Replacing Residues in an Antibody Against a Bacillus DUF952 Protein

A methionine at the very start of the target chain forms part of the binding site, alongside short helices and several strands. The target is a DUF952 domain-containing protein from Bacillus, possibly just one domain of it, and the binder is an antibody Fv. Every structure and effect described here is a computational prediction judged at the interface, not a measurement.

Target sequence: MITKVIIKRNWEIAKVNGEINEASLKEEGFIHCSFLKQALKVAEKHFSHEEDVLLLTIDPSLIKAEIKYELASNGQEYPHVYGVIHIDAIVDVTSLRSR

Starting antibody: VH: EVQLVESGAEVKKPGASVKVSCKASGYPADRLGITWVRQAPGQGLEWMGWISRRKGETNYAQRLQGRVTMTTDTSTSTAYMELRSLRSDDTAVYYCARLILFDGEGGHMFADPWGQGTLVTVSS VL: DIQMTQSPSSLSASVGDRVTITCRASQSIDSYLNWYQQKPGKAPKLLISAYGLLHSGVPSRFSGSGSGTDFTLTISSLQPDDFATYYCQQSLGFKATFGQGTKLEIK

The two are predicted to dock like this:
């Protein structure tokens, strides 16, 4: 399994649309995911000002798009999804931070 | 949503075998990992083992090695747990649960959702 | 094998109380500890997974904390629906171990 840190309102939008389709897909060519051990640091680094942050657990075998495991500037590999993530690939939802 | 429905209660004699089924719905059968957990009356949870979706790999609790076999049938979306050479202390409720496994995390896993449980009574 | 020791084995508390249940591992399991709730005659239900992650639909009065060997489940304000037995579970090395359980009685 891989994970994705997401703000709650964006997850609610994804559920309505049937898929996760983030701006990074147009801007960078992929959606940013993480391994479980990376999730808290991702939330601290990139979501520090957000009050309602979720962690999605994703079955990568249910993702139709290509997944690449690519080095970030911190020297760690991160899962990158080169396309949308259909919500049927989401197997669990947990709260990282809530008001 | 994912649902797991187990087979009905069973009464067995010592030395017999039991095979409990766990039928899954709401998840692709070839992507489904299953863990089995039992609970003797008035006792805590005891992990029995799991069967991975990858190539049907299994991992059994050491206390059950040689007596337990876990299998899957993807055509019917059904997992099976067979326990052989039954003893009276094998009397328990047998649960199946969907295995969520994080390979790169030292084998971290959790179980969600769970089947309703199957009571197996072993008595002479 | 990693042993998981829960404390206390049972406790009684009143509605509105803050309740803590502890779980100790015989060796470090990092932050990879799960908490399950089981009501009489029902299958266990996952409450909290690794890093104290609260599962969807679980009331926010439940929280998990700890790392290494010592872990705590906290119920900040006990409700009547929280009468249950609670189990911790670790899975280091692809093998699961449950604590012996903590029976919570509401009084």
């Amino acid at each position: 399994m891989i994970t994705k840190v997401i703000i709650k309102r964006n997850w609610e939008i994804a559920k309505v649309n049937g898929e996760i389709n983030e701006a990074s897909l147009k801007e960078e060519g992929f959606i940013h995911c993480s391994f479980l051990k990376q999730a808290l640091k991702v939330a601290e680094k990139h979501f520090s000002h957000e009050e309602d942050v979720l962690l999605l657990t994703i079955d990568p075998s249910l993702i139709k798009a290509e997944i690449k495991y690519e080095l970030a500037s911190n020297g760690q590999e991160y899962p990158h999804v080169y396309g949308v993530i259909h919500i049927d690939a989401i197997v669990d939802v947990t709260s990282l931070r809530s008001r | 949503e994912v649902q797991l429905v187990e087979s009905g209660a069973e009464v067995k004699k010592p030395g017999a075998s039991v095979k409990v089924s766990c039928k899954a719905s709401g998840y692709p059968a070839d992507r489904l990992g299953i863990t089995w957990v039992r609970q003797a009356p008035g006792q805590g949870l005891e992990w029995m083992g799991w069967i991975s979706r990858r190539k049907g790999e299994t991992n059994y609790a050491q206390r059950l090695q040689g007596r337990v076999t876990m299998t899957t049938d993807t055509s019917t979306s059904t997992a099976y747990m067979e326990l052989r050479s039954l003893r009276s202390d094998d009397t328990a409720v047998y649960y199946c649960a969907r295995l969520i496994l994080f390979d790169g995390e030292g084998g971290h896993m959790f179980a969600d959702p769970w089947g309703q449980g199957t009571l197996v009574t072993v008595s002479s | 094998d990693i042993q998981m020791t829960q404390s206390p084995s049972s406790l009684s508390a009143s509605v509105g109380d803050r309740v803590t249940i502890t779980c100790r591992a015989s060796q470090s399991i990092d932050s990879y500890l799960n908490w399950y709730q089981q009501k009489p005659g029902k299958a266990p239900k996952l409450l909290i997974s690794a890093y104290g992650l609260l599962h969807s639909g679980v009331p926010s009065r439940f929280s998990g904390s700890g790392s290494g060997t010592d872990f705590t489940l906290t119920i900040s304000s006990l409700q009547p629906d929280d009468f249950a037995t609670y189990y911790c579970q670790q899975s280091l090395g692809f093998k699961a171990t449950f604590g012996q359980g903590t029976k919570l009685e509401i009084k």

The prefixes H: and L: mark the antibody's heavy and light chains, and residues without a prefix belong to the target. Numbering runs sequentially along each chain and follows no antibody scheme.

At the start, CDR-H1 lies near D59, S61 and L62. CDR-H3 reaches M1, the helical L36 and K37, and the strand residues V91 and D92. CDR-L2 runs from that helix to the strand spanning D92 to L96. Each mutant is compared with the parent, the best design so far.

1. Q: In CDR-H3, H:G104 only grazes K37. What does H:G104S do? A: It is predicted to be tolerated, and the parent stays. The serine rests against F35, so there seems to be room for a small side chain but little to gain from it.

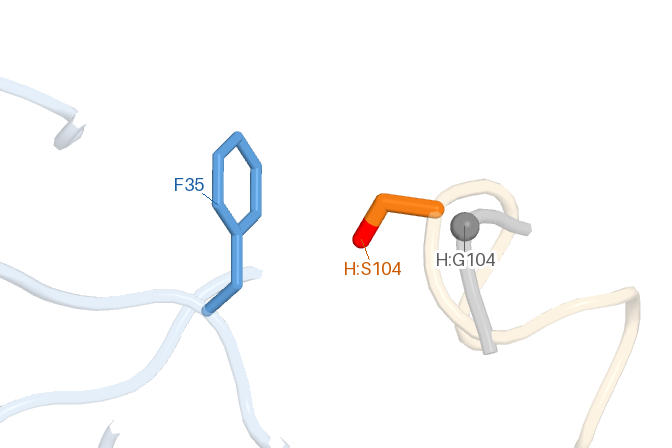
H:G104S is shown with target F35, with the old side chain gray, the new one orange and target residues blue, as in all close-ups. Here and below, any dashes link polar atoms that lie close in one sampled model; some don't hold up in repeat predictions, and the text doesn't count them.

2. Q: H:L101 forms a backbone-to-backbone hydrogen bond with M1, while L:Y32 in CDR-L1 brushes L36 and K37. How does H:L101A + L:Y32K fare? A: This mutant is expected to be a far weaker binder, and the model cannot place it reliably. Alanine could still make a backbone bond, so repulsion between the new lysine and K37 is a plausible cause, though the replacements are not separated.

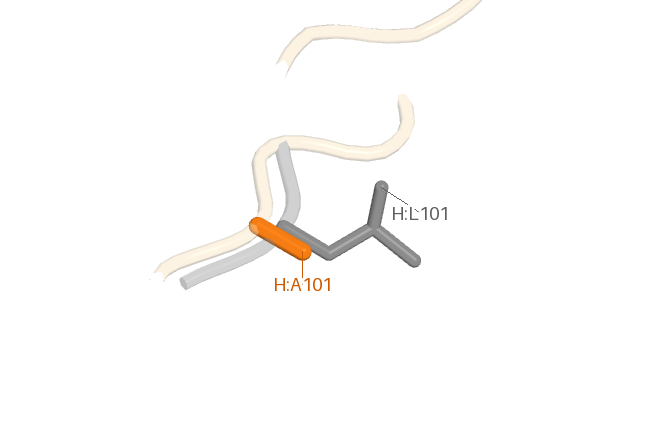
H:L101A is shown with no target residue close enough to draw.

3. Q: H:Y27 in CDR-H1 hydrogen-bonds to D59 and leans on L62 and V91. What follows from H:Y27M? A: The replacement is predicted to be damaging. Methionine keeps no steady hold on the target, and L:L53 also loses touch with T94. The position probably needs what tyrosine combines: a broad ring and a hydroxyl that can bond to an acidic patch.

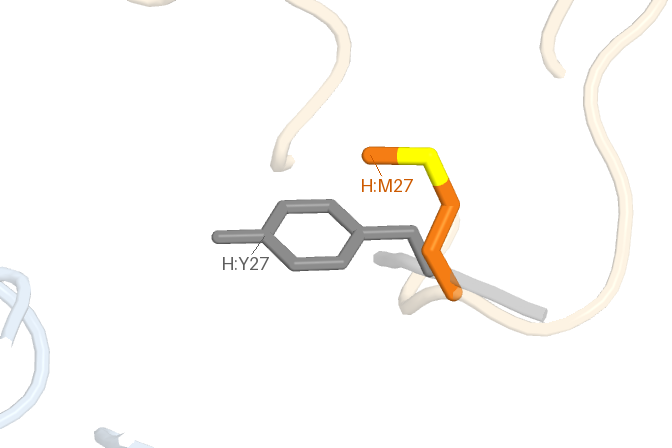
H:Y27M is shown with the old binder laid onto the new pose and no target residue near enough to draw.

4. Q: Its neighbour H:P28 sits against the helical L62. What about H:P28N? A: In this parent it is predicted to be severely damaging, with no dependable pose. Proline offers a nonpolar surface and stiffens the loop, and perhaps nothing in this background makes up for losing those properties.

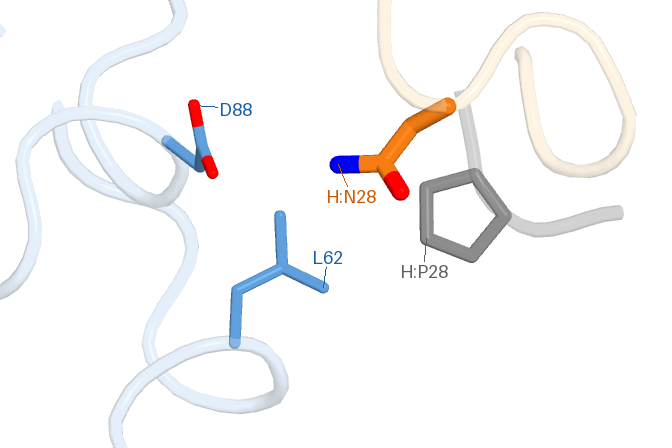
H:P28N is shown with target L62 and D88.

5. Q: H:R31 lies against S61 and L62. In CDR-H3, H:F102 contacts M1, L36 and T57, H:H108 grazes L36, and H:F110 touches D92. What comes of H:R31Y + H:F102L + H:H108Y + H:F110Y? A: A much weaker binder is expected, and its placement is uncertain. Leucine may fill the space between M1, L36 and T57 less well than a ring, but any of these replacements could be responsible.

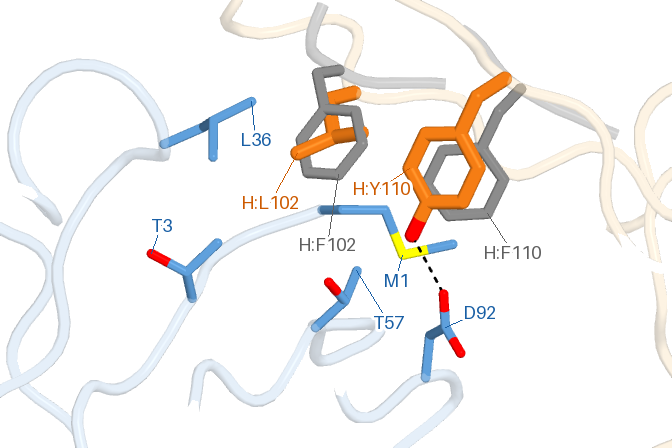
H:F102L and H:F110Y are shown with target M1, T3, L36, T57 and D92.

6. Q: L:Y32 is at the fringe of L36 and K37, and L:Y51 in CDR-L2 covers L36, K37 and L40. What is the effect of L:Y32R + L:Y51T? A: The pair is predicted to be very damaging, and no trustworthy complex emerges. Threonine is probably too short to cover that helix face, and arginine brings positive charge near K37. Either could account for the loss.

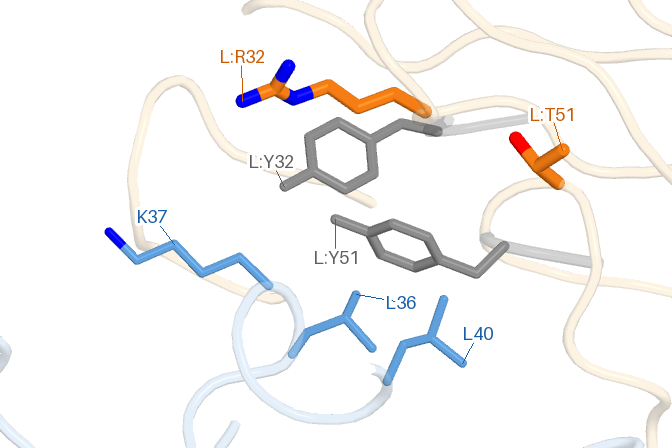
L:Y51T and L:Y32R are shown with target L36, K37 and L40.

7. Q: H:E105 in CDR-H3 nestles against L36 and K37 and hydrogen-bonds to their backbone, and L:Y51 covers the same helix. How does H:E105Q + L:Y51W compare? A: It is expected to be a weaker binder. Tryptophan keeps the tyrosine's partners, and H:R31 gains a hydrogen bond to S61, but glutamine shifts to F35 and K37 and loses the backbone bonds. This suggests that the helix prefers a carboxylate, although the larger ring may also carry a cost.

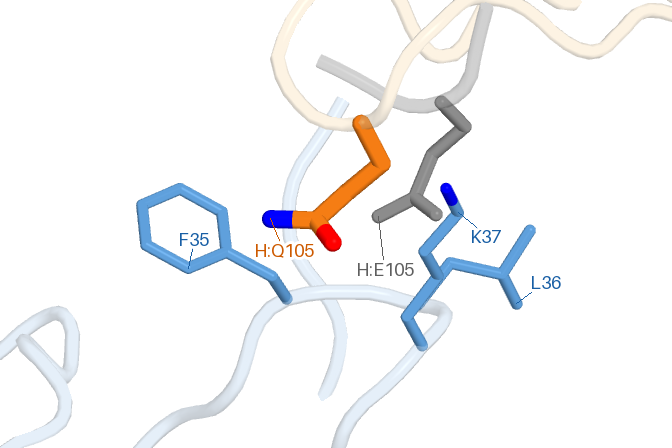
H:E105Q is shown with target F35, L36 and K37.

8. Q: H:L101 bonds to M1 through its backbone, and L:H55 in CDR-L2 hydrogen-bonds to D92 and touches T94. What happens with H:L101K + L:H55R? A: The pair is predicted to be advantageous and becomes the parent. Lysine keeps the backbone bond, and arginine forms a salt bridge with D92. CDR-H3 resettles: H:D103 bonds to the M1 backbone and H:F102 trades M1 for T3, while H:I100 leaves V91 and H:E105 no longer presses on L36. Pairing a full positive charge with D92 is a likely benefit, though neither replacement is tested alone.

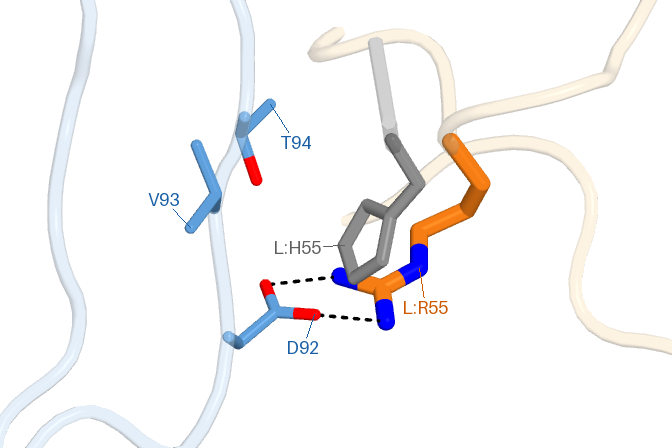
L:H55R is shown with target D92, V93 and T94.

9. Q: H:D103 now bonds to the M1 backbone and contacts M1, I2 and F35. L:Y32 has no steady partner, L:L54 skims T94, and L:R55 pairs with D92. Where does H:D103Y + L:Y32W + L:L54V + L:R55Q lead? A: To what is expected to be a far weaker binder, without a reliable pose. Glutamine cannot form the salt bridge, and tyrosine may crowd the target's N-terminus, but the causes cannot be untangled.

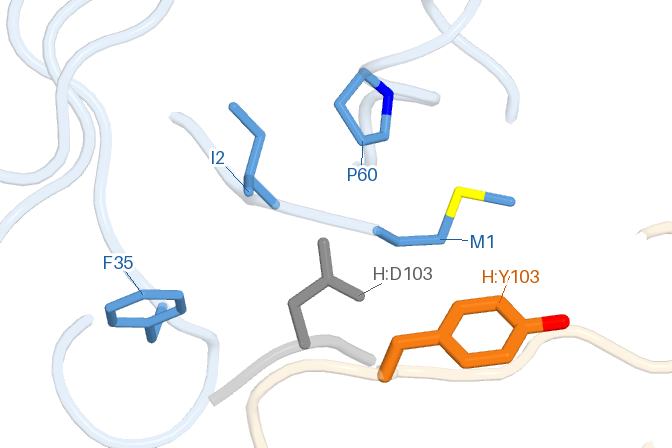
H:D103Y is shown with target M1, I2, F35 and P60.

10. Q: H:P28 still rests on L62, and L:S56 in CDR-L2 just reaches V93. What does H:P28N + L:S56N do? A: It is predicted to be tolerated, and the parent is unchanged. L:N56 hydrogen-bonds to the backbone of V93 and S95, while H:N28 only brushes L62, D88 and V91. H:Y27 gives up its D59 bond and moves against D88, H:R31 leaves S61, and H:D103 leaves I2. The new strand bonds may offset these losses. Compared with mutant 4, the effect of H:P28N appears to depend on its background.

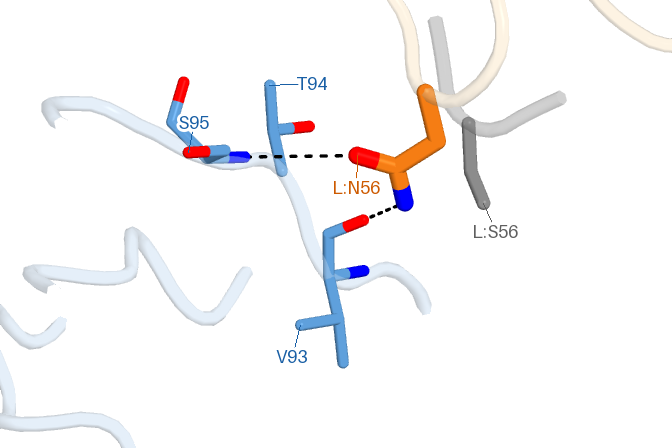
L:S56N is shown with target V93, T94 and S95.

11. Q: H:P28 touches L62, H:G33 in CDR-H1 has no steady contact, L:L53 in CDR-L2 lies on L96, and L:S56 grazes V93. What about H:P28N + H:G33D + L:L53I + L:S56N? A: This is expected to be a stronger binder, and all four replacements carry forward. H:N28 and H:Y27 bond to the D88 backbone, L:I53 spans L40 and L96, L:N56 bonds to the V93 and S95 backbone, and H:R98 gains a salt bridge with D92. The H:Y27–D59, H:R31–S61 and H:I100–M1 contacts go. Since only H:G33D and L:L53I distinguish it from mutant 10, one or both tip the balance. Isoleucine plausibly fits between the leucines better, whereas any effect of H:D33, which has no steady target contact, is probably indirect.

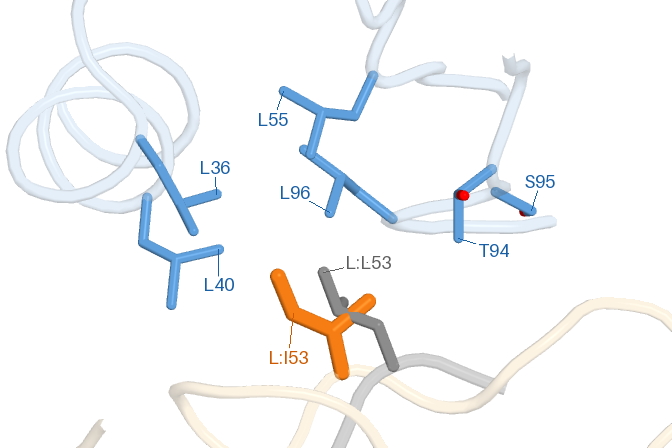
L:L53I is shown with target L36, L40, L55, T94, S95 and L96.

12. Q: L:Y32 makes only glancing contact with K37. What does L:Y32L do on its own? A: It is predicted to be advantageous and gives the new parent. Leucine has no steady target contact, but H:E105 settles against K37 and H:F102 regains M1, while H:D103 loosens from M1. A smaller, uncharged side chain may leave CDR-H3 room to seat itself, though direct contacts do not explain the gain.

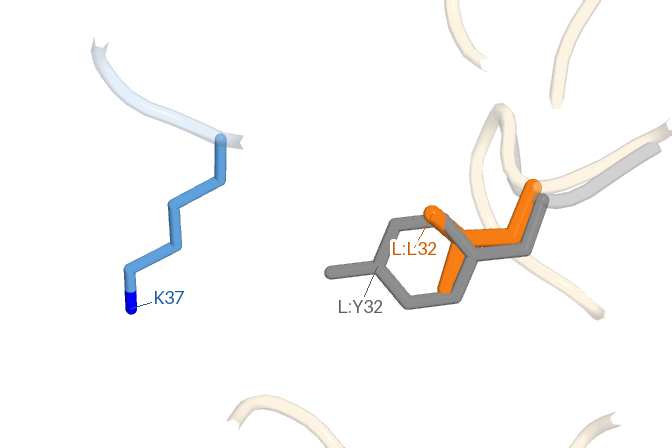
L:Y32L is shown with target K37.

13. Q: H:Y27 bonds to D88 and to the backbone of I87 and D88, H:D103 skims M1, L:Y51 covers L36, K37 and L40, and L:N56 bonds to the V93 and S95 backbone. How does H:Y27E + H:D103Y + L:Y51L + L:N56S fare? A: It is predicted to be heavily damaging. H:E27 loses steady contact, perhaps repelled by D88, and H:N28 loses its bond too. L:L51 keeps L36 and L40 but not K37, L:S56 merely grazes T94, and H:Y103 still only skims M1. K37 gains a salt bridge with L:D30 and contact with L:L32, apparently too little to repay losses at both ends of the site.

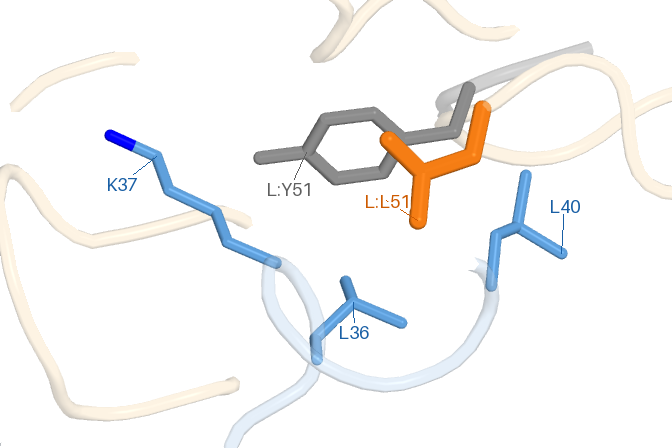
L:Y51L is shown with target L36, K37 and L40.

14. Q: H:R98 in CDR-H3 bonds to the V91 backbone and pairs with D92. H:F102 contacts M1, L36 and T57, H:H108 brushes L36, and L:I53 spans L40 and L96. What results from H:R98G + H:F102Y + H:H108Y + L:I53V? A: A weaker binder is expected. H:Y102 keeps its partners and adds a hydrogen bond to T57, H:Y108 rests on L36, and H:I100 regains V91. However, glycine loses the arginine's bonds, valine falls short of L40, and H:Y27 sits less closely against D88. Those losses probably outweigh the gains.

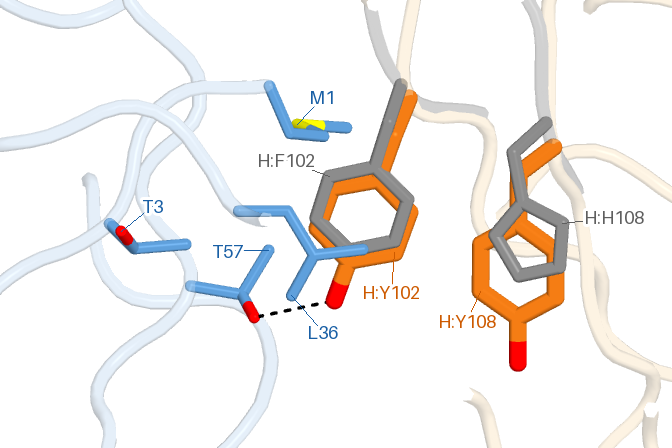
H:F102Y and H:H108Y are shown with target M1, T3, L36 and T57.

15. Q: H:D103 grazes M1, L:Y51 and L:I53 together cover L36, K37, L40 and L96, and L:R55 pairs with D92 and hydrogen-bonds to T94. What of H:D103M + L:Y51L + L:I53Y + L:R55H? A: The set is predicted to be strongly damaging, and the model finds no convincing placement. Much of CDR-L2 changes at once: tyrosine may be too bulky between the leucines, and histidine is a poorer charge partner for D92. No single cause is isolated.

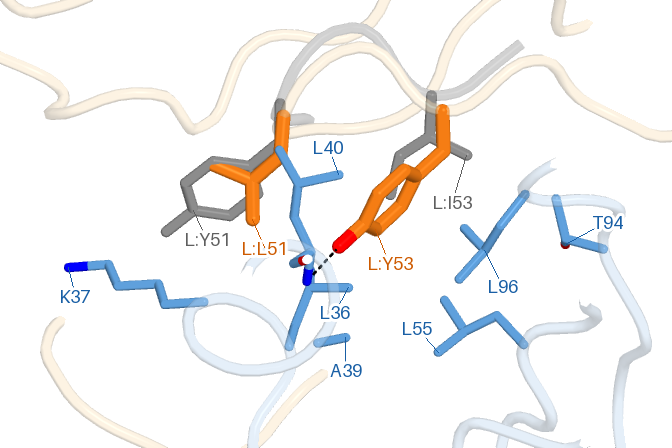
L:I53Y and L:Y51L are shown with target L36, K37, A39, L40, L55, T94 and L96.

16. Q: H:N28 bonds to the D88 backbone, H:R54 in CDR-H2 bonds to S61, H:D103 skims M1, and L:R55 engages D92 and T94. Does H:N28S + H:R54K + H:D103E + L:R55K change anything? A: Yes, it is expected to be a weaker binder. H:S28 only brushes D88, H:K54 and H:E103 have no steady contacts, and L:K55 keeps the salt bridge but drops T94. Conserving charge or polarity seems insufficient when hydrogen bonds depend on side-chain length and shape.

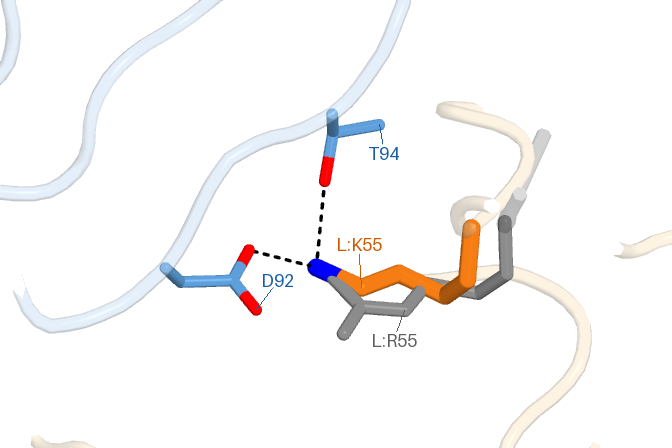
L:R55K is shown with target D92 and T94.

The best design is mutant 12, which carries H:P28N + H:G33D + H:L101K + L:Y32L + L:L53I + L:H55R + L:S56N. It is expected to be a far stronger binder than the start, and its interface is confidently modelled.

Final antibody: VH: EVQLVESGAEVKKPGASVKVSCKASGYNADRLDITWVRQAPGQGLEWMGWISRRKGETNYAQRLQGRVTMTTDTSTSTAYMELRSLRSDDTAVYYCARLIKFDGEGGHMFADPWGQGTLVTVSS VL: DIQMTQSPSSLSASVGDRVTITCRASQSIDSLLNWYQQKPGKAPKLLISAYGILRNGVPSRFSGSGSGTDFTLTISSLQPDDFATYYCQQSLGFKATFGQGTKLEIK

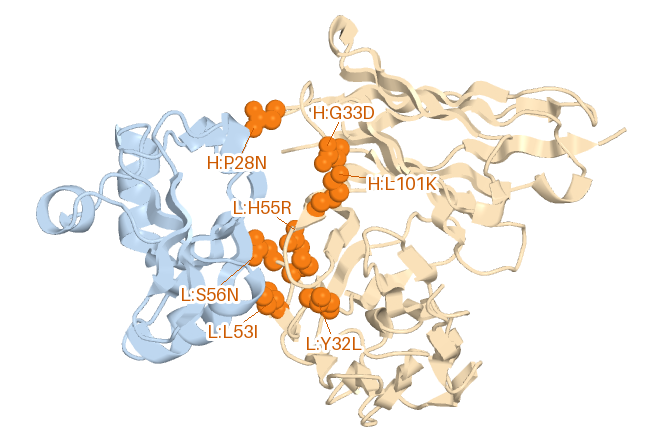
The final complex is shown with the target pale blue, the binder pale orange and side chains that differ from the start as orange spheres.

What does this target want? The predictions favor positive charge around D92, supplied by H:R98 and L:R55, and an amide at L:N56 to bond with the V93 and S95 backbone. On the helix, they favor aromatic L:Y51 over L36, K37 and L40, branched L:I53 between L40 and L96, and acidic H:E105 forming a salt bridge with K37. Near M1, they favor the backbone bond from H:K101 and a ring at H:F102 that also reaches L36 and T57. At the far edge, H:Y27 and H:N28 supply hydrogen bonds around I87 and D88, while H:R31 contacts L62 and H:R54 bonds to S61.

The predictions argue against removing the H:Y27 ring and against introducing H:N28 without supporting changes. Less firmly, since these replacements come in groups, they discourage shrinking L:Y51, removing the arginines beside D92, and putting positive charge or extra bulk in place of L:L32.